# Mutating a minibinder against S-adenosylmethionine decarboxylase

The target is S-adenosylmethionine decarboxylase, an enzyme of polyamine biosynthesis.

Target sequence: MPYGKELILDIHKCDTTTFNRKSLKKYFVKICKLIDMERAKLCWWDDHGVPEDEKQTFAHTKGTTAVQFILTSNITIHTLDILKNVYINIFSCKEFDEIAAEKFTKEWFKGEVVNSLTINRI

The site lies mainly on two target helices, one carrying Lys30, Lys33 and Leu34, the other spanning Glu98 to Trp108. Nonpolar Leu34, Ile99, Ala100 and Phe104 sit among many charged side chains, including Asp36 and Asp97 in adjoining loops.

The binder is a 71-residue helical minibinder that meets this site with its first two helices.

Starting sequence: DEEANRYAIRIAEELVTELDQRGATLAQARRIHRFYMEEHADNPVVSAALERRFGQLEERIRRREAAAGRH

All structures and binding outcomes here are computed, and none has been measured. Each design is compared with the parent sequence, the best one found up to that point.

## Design 1: Glu3Ala and Arg22Lys

With Glu3Ala and Arg22Lys, computed binding goes up. Binder position 3, on helix 1, makes no lasting target contact before or after. Further along, Lys22 still rests against target Ile99 but lacks arginine's salt bridge to target Glu98, so the contacts do not explain the gain. Both mutations enter the parent sequence.

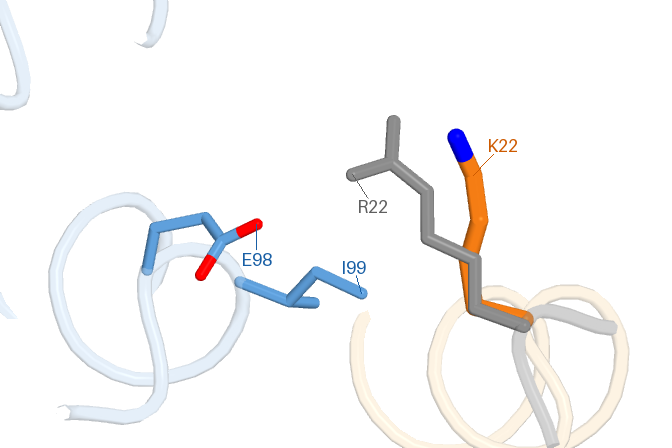
Arg22Lys beside target Glu98 and Ile99, with the old side chain gray, the new one orange and target residues blue. The close-ups each come from a single predicted structure, whose polar contacts are dashed; the text follows the consensus of the predictions, so the two can differ.

## Design 2: Glu18Asp and Phe35Leu

Glu18Asp with Phe35Leu is computed to be highly unfavorable, and no reliable bound structure emerges. In the parent sequence, Glu18 pairs with target Lys103, while Phe35 on helix 2 nestles among target Lys30, Lys33, Leu34 and Phe104. Both replacements are smaller and may fall short of these partners.

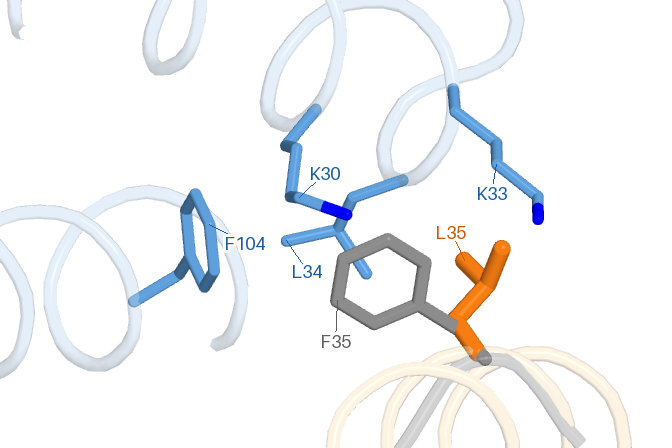
Phe35Leu, overlaid on the parent's pose, with target Lys30, Lys33, Leu34 and Phe104.

## Design 3: Lys22Leu and Glu38Asp

Lys22Leu and Glu38Asp give a far poorer predicted binder, whose placement is uncertain. Binder Lys22 lies against target Ile99, and binder Glu38 forms a salt bridge with target Lys33. Leucine removes a positive charge near acidic target residues, and aspartate may be too short for the bridge; either could be responsible.

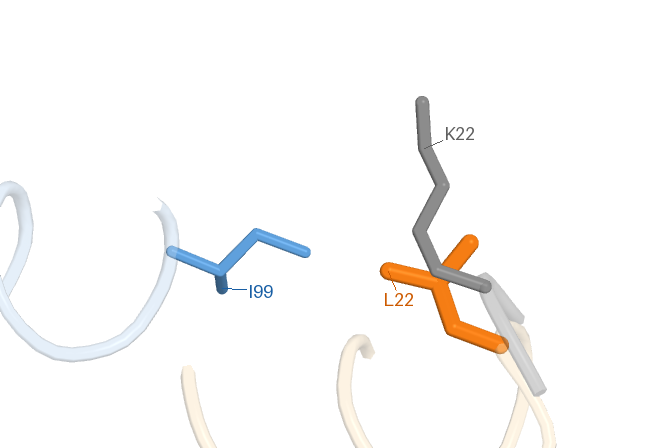
Lys22Leu next to target Ile99.

## Design 4: Glu18Leu and Gln28Thr

Computed binding goes down with Glu18Leu and Gln28Thr. Leu18 keeps the contact with target Ile99 but gives up both packing and charge pairing with target Lys103, the likely cost. Binder position 28 only grazes target Asp97 either way, and a new salt bridge from binder Lys22 to that aspartate does not make up the loss.

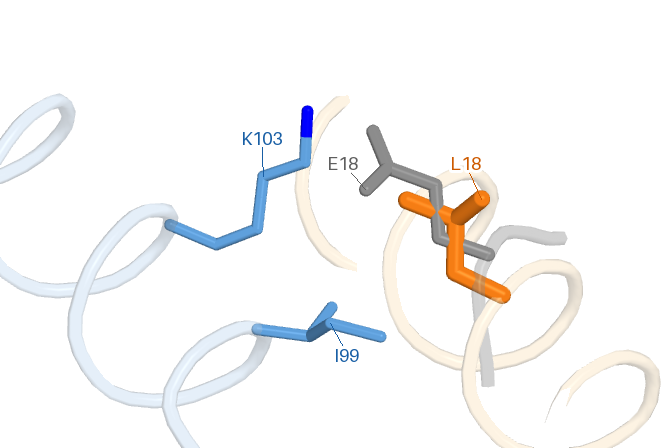
Glu18Leu with target Ile99 and Lys103.

## Design 5: Tyr7Phe and Leu19Asp

Together, Tyr7Phe and Leu19Asp are predicted to destabilize the complex severely, leaving no dependable model of it. Phenylalanine lacks the hydroxyl available to Tyr7 for its hydrogen bond to the backbone of target Lys106. Aspartate puts a charge where Leu19 covers target Ile99, plausibly the greater harm because shielding a charge from water is costly.

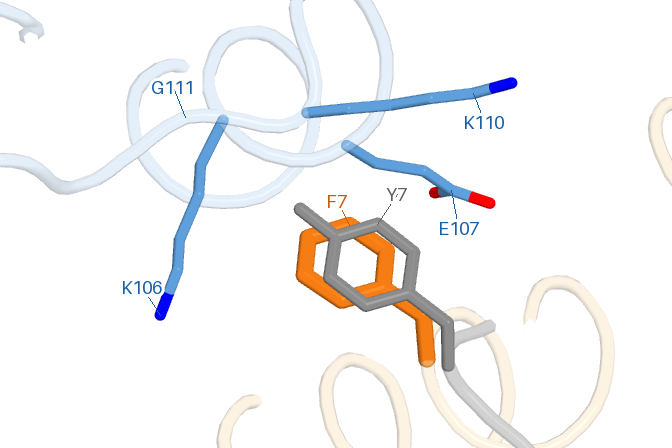
Tyr7Phe with target Lys106, Glu107, Lys110 and Gly111.

## Design 6: Glu14Leu and Ile32Ala

Glu14Leu plus Ile32Ala is expected to hurt badly, and the binder cannot be placed with confidence. Leucine cannot reproduce the salt bridges from Glu14 to target Lys103 and Lys106. On helix 2, alanine probably leaves a gap where Ile32 fits against target Asp97 and Ala100.

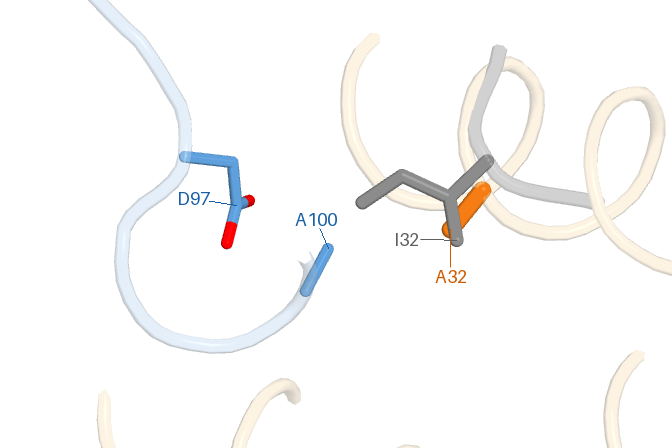
Ile32Ala, superimposed on the parent's pose, with target Asp97 and Ala100.

## Design 7: Glu14Asp and Tyr36Lys

Glu14Asp and Tyr36Lys send computed binding sharply down, with no trustworthy arrangement to inspect. Asp14 keeps its charge but has less reach toward target Lys103 and Lys106. Binder Tyr36 lightly brushes a patch that includes target Leu34, Ala100 and Phe104, where a charged lysine may be poorly accommodated.

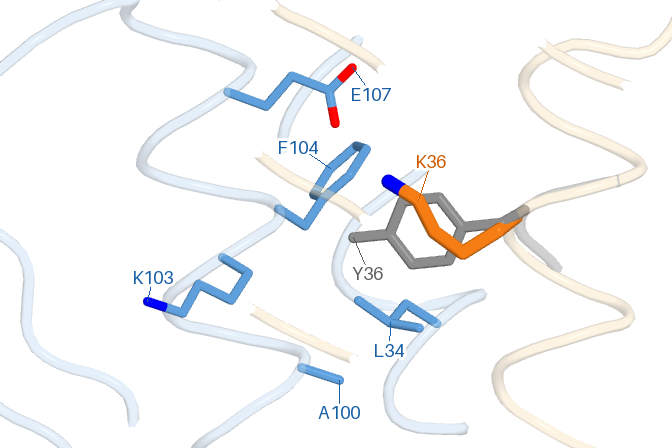
Tyr36Lys, laid onto the parent's pose, with target Leu34, Ala100, Lys103, Phe104 and Glu107.

## Design 8: Tyr7Phe and His40Tyr

Tyr7Phe with His40Tyr leaves computed binding essentially unchanged. Phe7 stays against target Lys110 but loses the hydrogen bond to target Lys106 and the contact with target Glu107. Binder Tyr40 now leans on that glutamate and hydrogen bonds to it, whereas histidine hardly reaches it. Loss and gain may cancel, and neither mutation is kept.

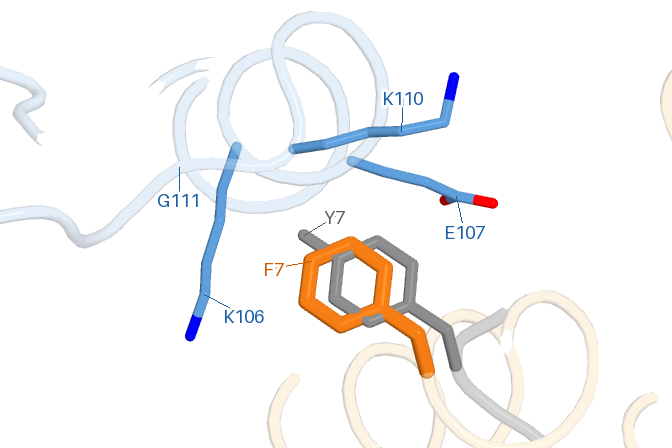
Tyr7Phe near target Lys106, Glu107, Lys110 and Gly111.

## Design 9: Leu15Gln and Gln28Tyr

The design carrying Leu15Gln and Gln28Tyr is a much poorer predicted binder, without a well-defined position on the target. Binder Leu15 sits against target Ile99, Ala100 and Lys103, a largely nonpolar contact that probably suits glutamine badly. Tyrosine also adds bulk near target Asp97, so the blame cannot be assigned.

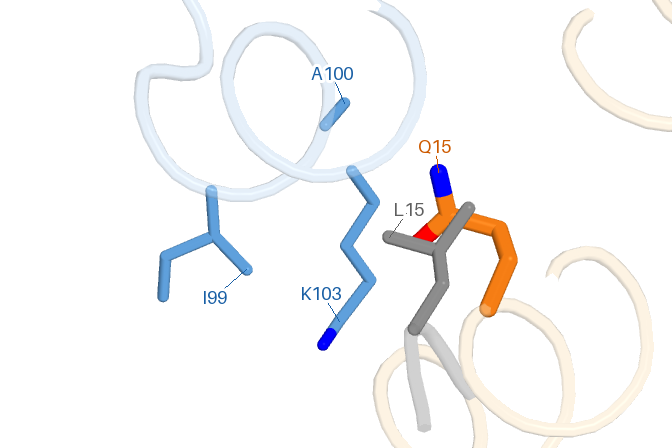
Leu15Gln with target Ile99, Ala100 and Lys103.

## Design 10: Glu18Leu and Glu51Gln

Pairing Glu18Leu with Glu51Gln is computed to be unfavorable. Binder position 51, on helix 3, has no persistent target contact in either form. Leu18 again keeps target Ile99 and loses target Lys103, while binder Lys22 gains a salt bridge to target Glu98. The echo of design 4 suggests that the link to Lys103 matters.

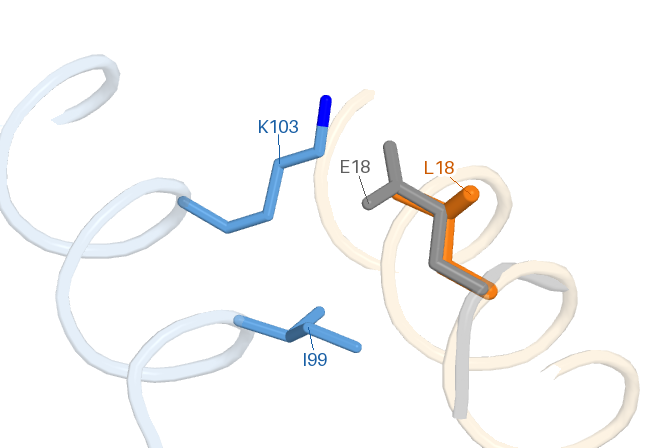
Glu18Leu beside target Ile99 and Lys103.

## Design 11: Lys22Leu and Ile32His

Computed binding falls steeply with Lys22Leu and Ile32His, and the bound geometry is unresolved. Position 22 again loses its charge beside target Ile99. Histidine puts a flat, polar ring where branched Ile32 meets target Asp97 and Ala100, which may spoil the fit.

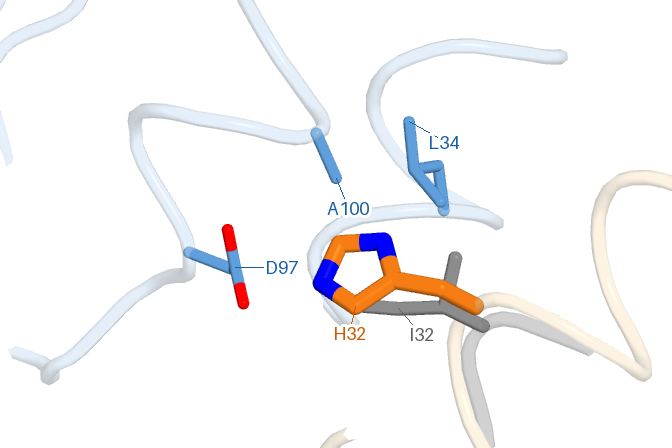
Ile32His, overlaid on the parent's pose, with target Leu34, Asp97 and Ala100.

## Design 12: Gln28Phe and Ile32His

Gln28Phe and Ile32His are predicted to destabilize the complex greatly, and no convincing docked structure results. Both place rings near target Asp97, which Gln28 only skims and Ile32 presses against. A second large loss casts suspicion on His32, although it is never tested alone.

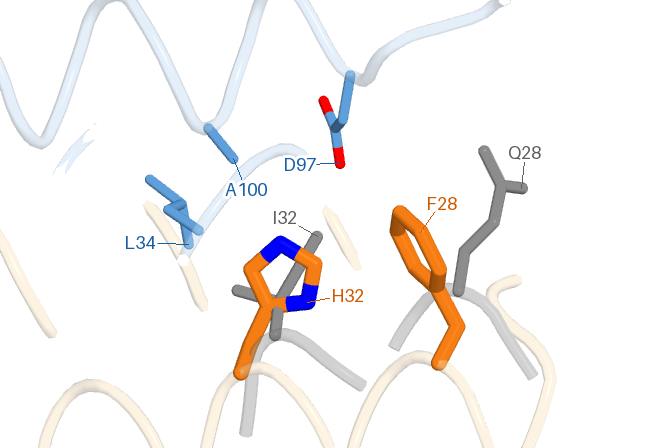
Ile32His and Gln28Phe with target Leu34, Asp97 and Ala100.

## Design 13: Glu18Trp and Phe35Trp

Glu18Trp and Phe35Trp are expected to hurt a great deal, and the binder's location becomes unclear. Trp18 cannot form the salt bridge to target Lys103. Trp35 may be too large for the space that phenylalanine occupies between target Leu34 and Phe104.

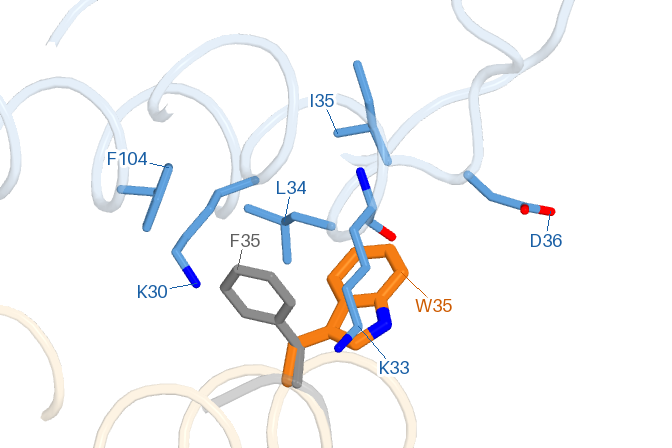
Phe35Trp, laid onto the parent's pose, with target Lys30, Lys33, Leu34, Ile35, Asp36 and Phe104.

## Design 14: Phe35Asp and Tyr36Phe

Phe35Asp with Tyr36Phe makes a far poorer predicted binder, with no credible bound model. Aspartate might attract target Lys30 and Lys33, but it cannot replace an aromatic ring against target Leu34 and Phe104. That seems more disruptive than removing the hydroxyl from lightly engaged binder Tyr36.

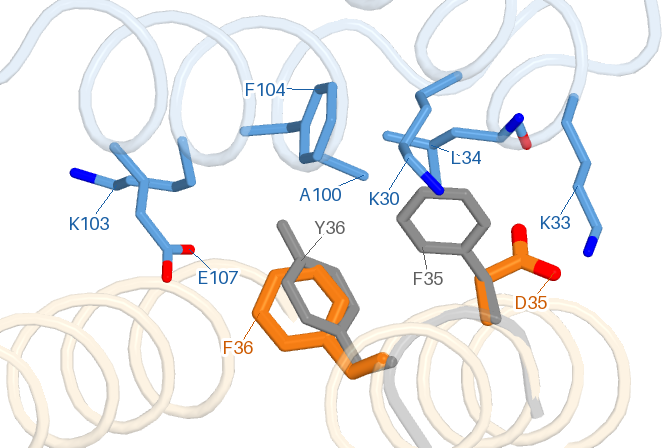
Phe35Asp and Tyr36Phe, superimposed on the parent's pose, with target residues including Lys30, Lys33, Leu34 and Phe104.

## Design 15: Phe35Trp and Glu39Gln

The combination of Phe35Trp and Glu39Gln is computed to be strongly unfavorable. Trp35 retains target Lys30, Leu34 and Phe104 but loses Lys33, and binder Glu38 loses its salt bridge to that same lysine. Gln39 offers target Lys30 only a hydrogen bond in place of packing and a salt bridge. Binder Glu18 also approaches the like charge of target Glu102. These costs appear to outweigh new hydrogen bonds from binder Tyr7 and Tyr36 to the target backbone.

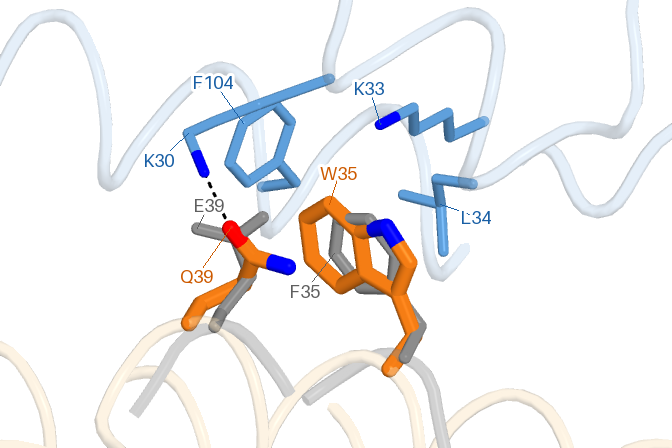
Phe35Trp and Glu39Gln with target Lys30, Lys33, Leu34 and Phe104.

## Design 16: Ile11Val and Ile32Tyr

Ile11Val and Ile32Tyr bring computed binding far down. Val11 keeps isoleucine's partners, target Lys103, Lys106 and Glu107. Tyr32 keeps the old contacts too, adding target Leu34 and a hydrogen bond to target Asp97, while binder Tyr7 trades target Glu107 for new contacts with Lys106 and Gly111. The contacts do not account for so large a loss.

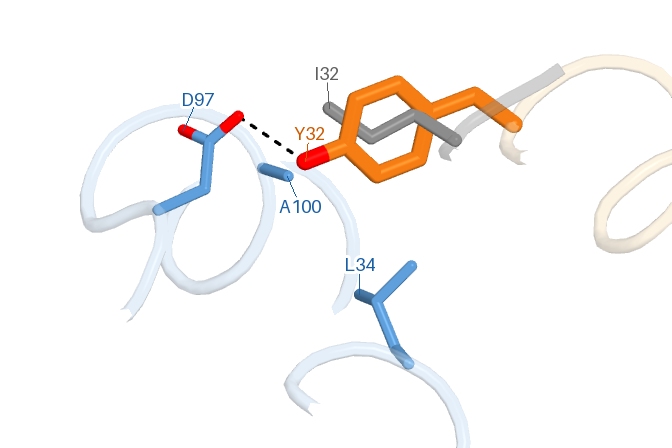
Ile32Tyr with target Leu34, Asp97 and Ala100.

## Design 17: Tyr7Phe and Ala24Val

Tyr7Phe and Ala24Val are predicted to stabilize the complex. Phe7 gives up its backbone hydrogen bond and its contact with target Glu107, and lies against target Lys106 and Lys110, whose long carbon chains can suit a ring. In a binder loop, Val24 just reaches target Asp97, whereas alanine has no lasting contact.

Elsewhere, binder Tyr36 gains a hydrogen bond to the backbone of target Phe104, and binder Lys22 pairs with target Glu98, though it also nears positively charged target Lys5. Since Tyr7Phe brings no net gain in design 8, Val24 or these adjustments may contribute. Both mutations join the parent sequence.

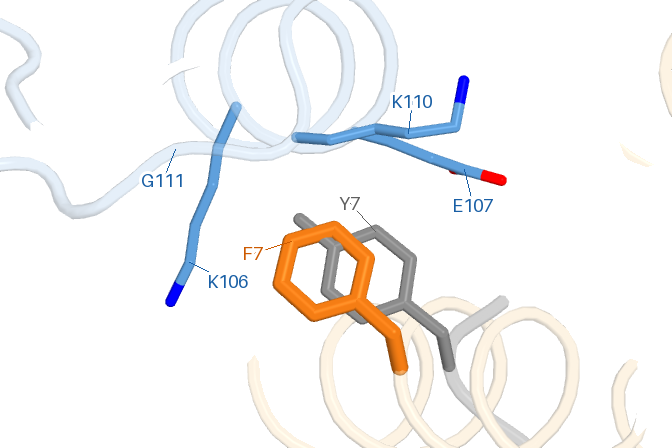
Tyr7Phe alongside target Lys106, Glu107, Lys110 and Gly111.

## Design 18: Arg30Gln and His40Lys

Arg30Gln and His40Lys yield a better predicted binder. Binder position 30 has no regular target partner before or after. In the current parent sequence, His40 hydrogen bonds to target Glu107; Lys40 forms a salt bridge instead, a plausible but not isolated source of the gain. Binder Tyr36 also exchanges its hydrogen bond to target Phe104 for packing against it. Both mutations are kept.

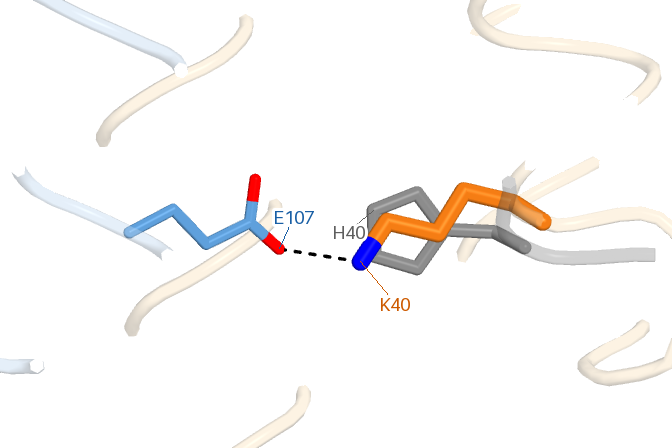
His40Lys with target Glu107.

## What this target wants from a binder

Design 18 is the best overall and a far better predicted binder than the start. It carries Glu3Ala, Tyr7Phe, Arg22Lys, Ala24Val, Arg30Gln and His40Lys.

Final sequence: DEAANRFAIRIAEELVTELDQKGVTLAQAQRIHRFYMEEKADNPVVSAALERRFGQLEERIRRREAAAGRH

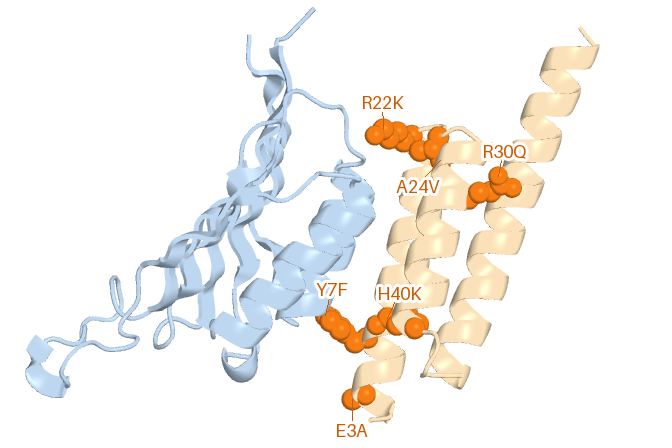
The final complex, with the target pale blue, the binder pale orange and side chains that differ from the start as orange spheres.

The predictions favor a closely fitted nonpolar center. On binder helix 1, Phe7 and Ile11 lie along the target's lysines, while Leu15 and Leu19 cover target Ile99. On helix 2, Ile32 meets target Ala100, Phe35 sits against target Leu34 and Phe104, and Tyr36 adds a second ring against Phe104.

Around that center, they favor long side chains of complementary charge. Binder Glu14 and Glu18 pair with target Lys103, Glu14 also with target Lys106, Glu38 with target Lys33, and Glu39 with target Lys30. Binder Lys22 and Lys40 answer target Glu98 and Glu107, while binder Arg31 hydrogen bonds to the backbone of target Leu34.

Because every design changes two residues, the cautions are inferences. The predictions disfavor shortening or neutralizing the interface glutamates, placing leucine at binder position 22, making positions 15 or 19 polar, and replacing Ile32 or Phe35, where smaller, larger and more polar substitutes all accompany large losses in computed binding.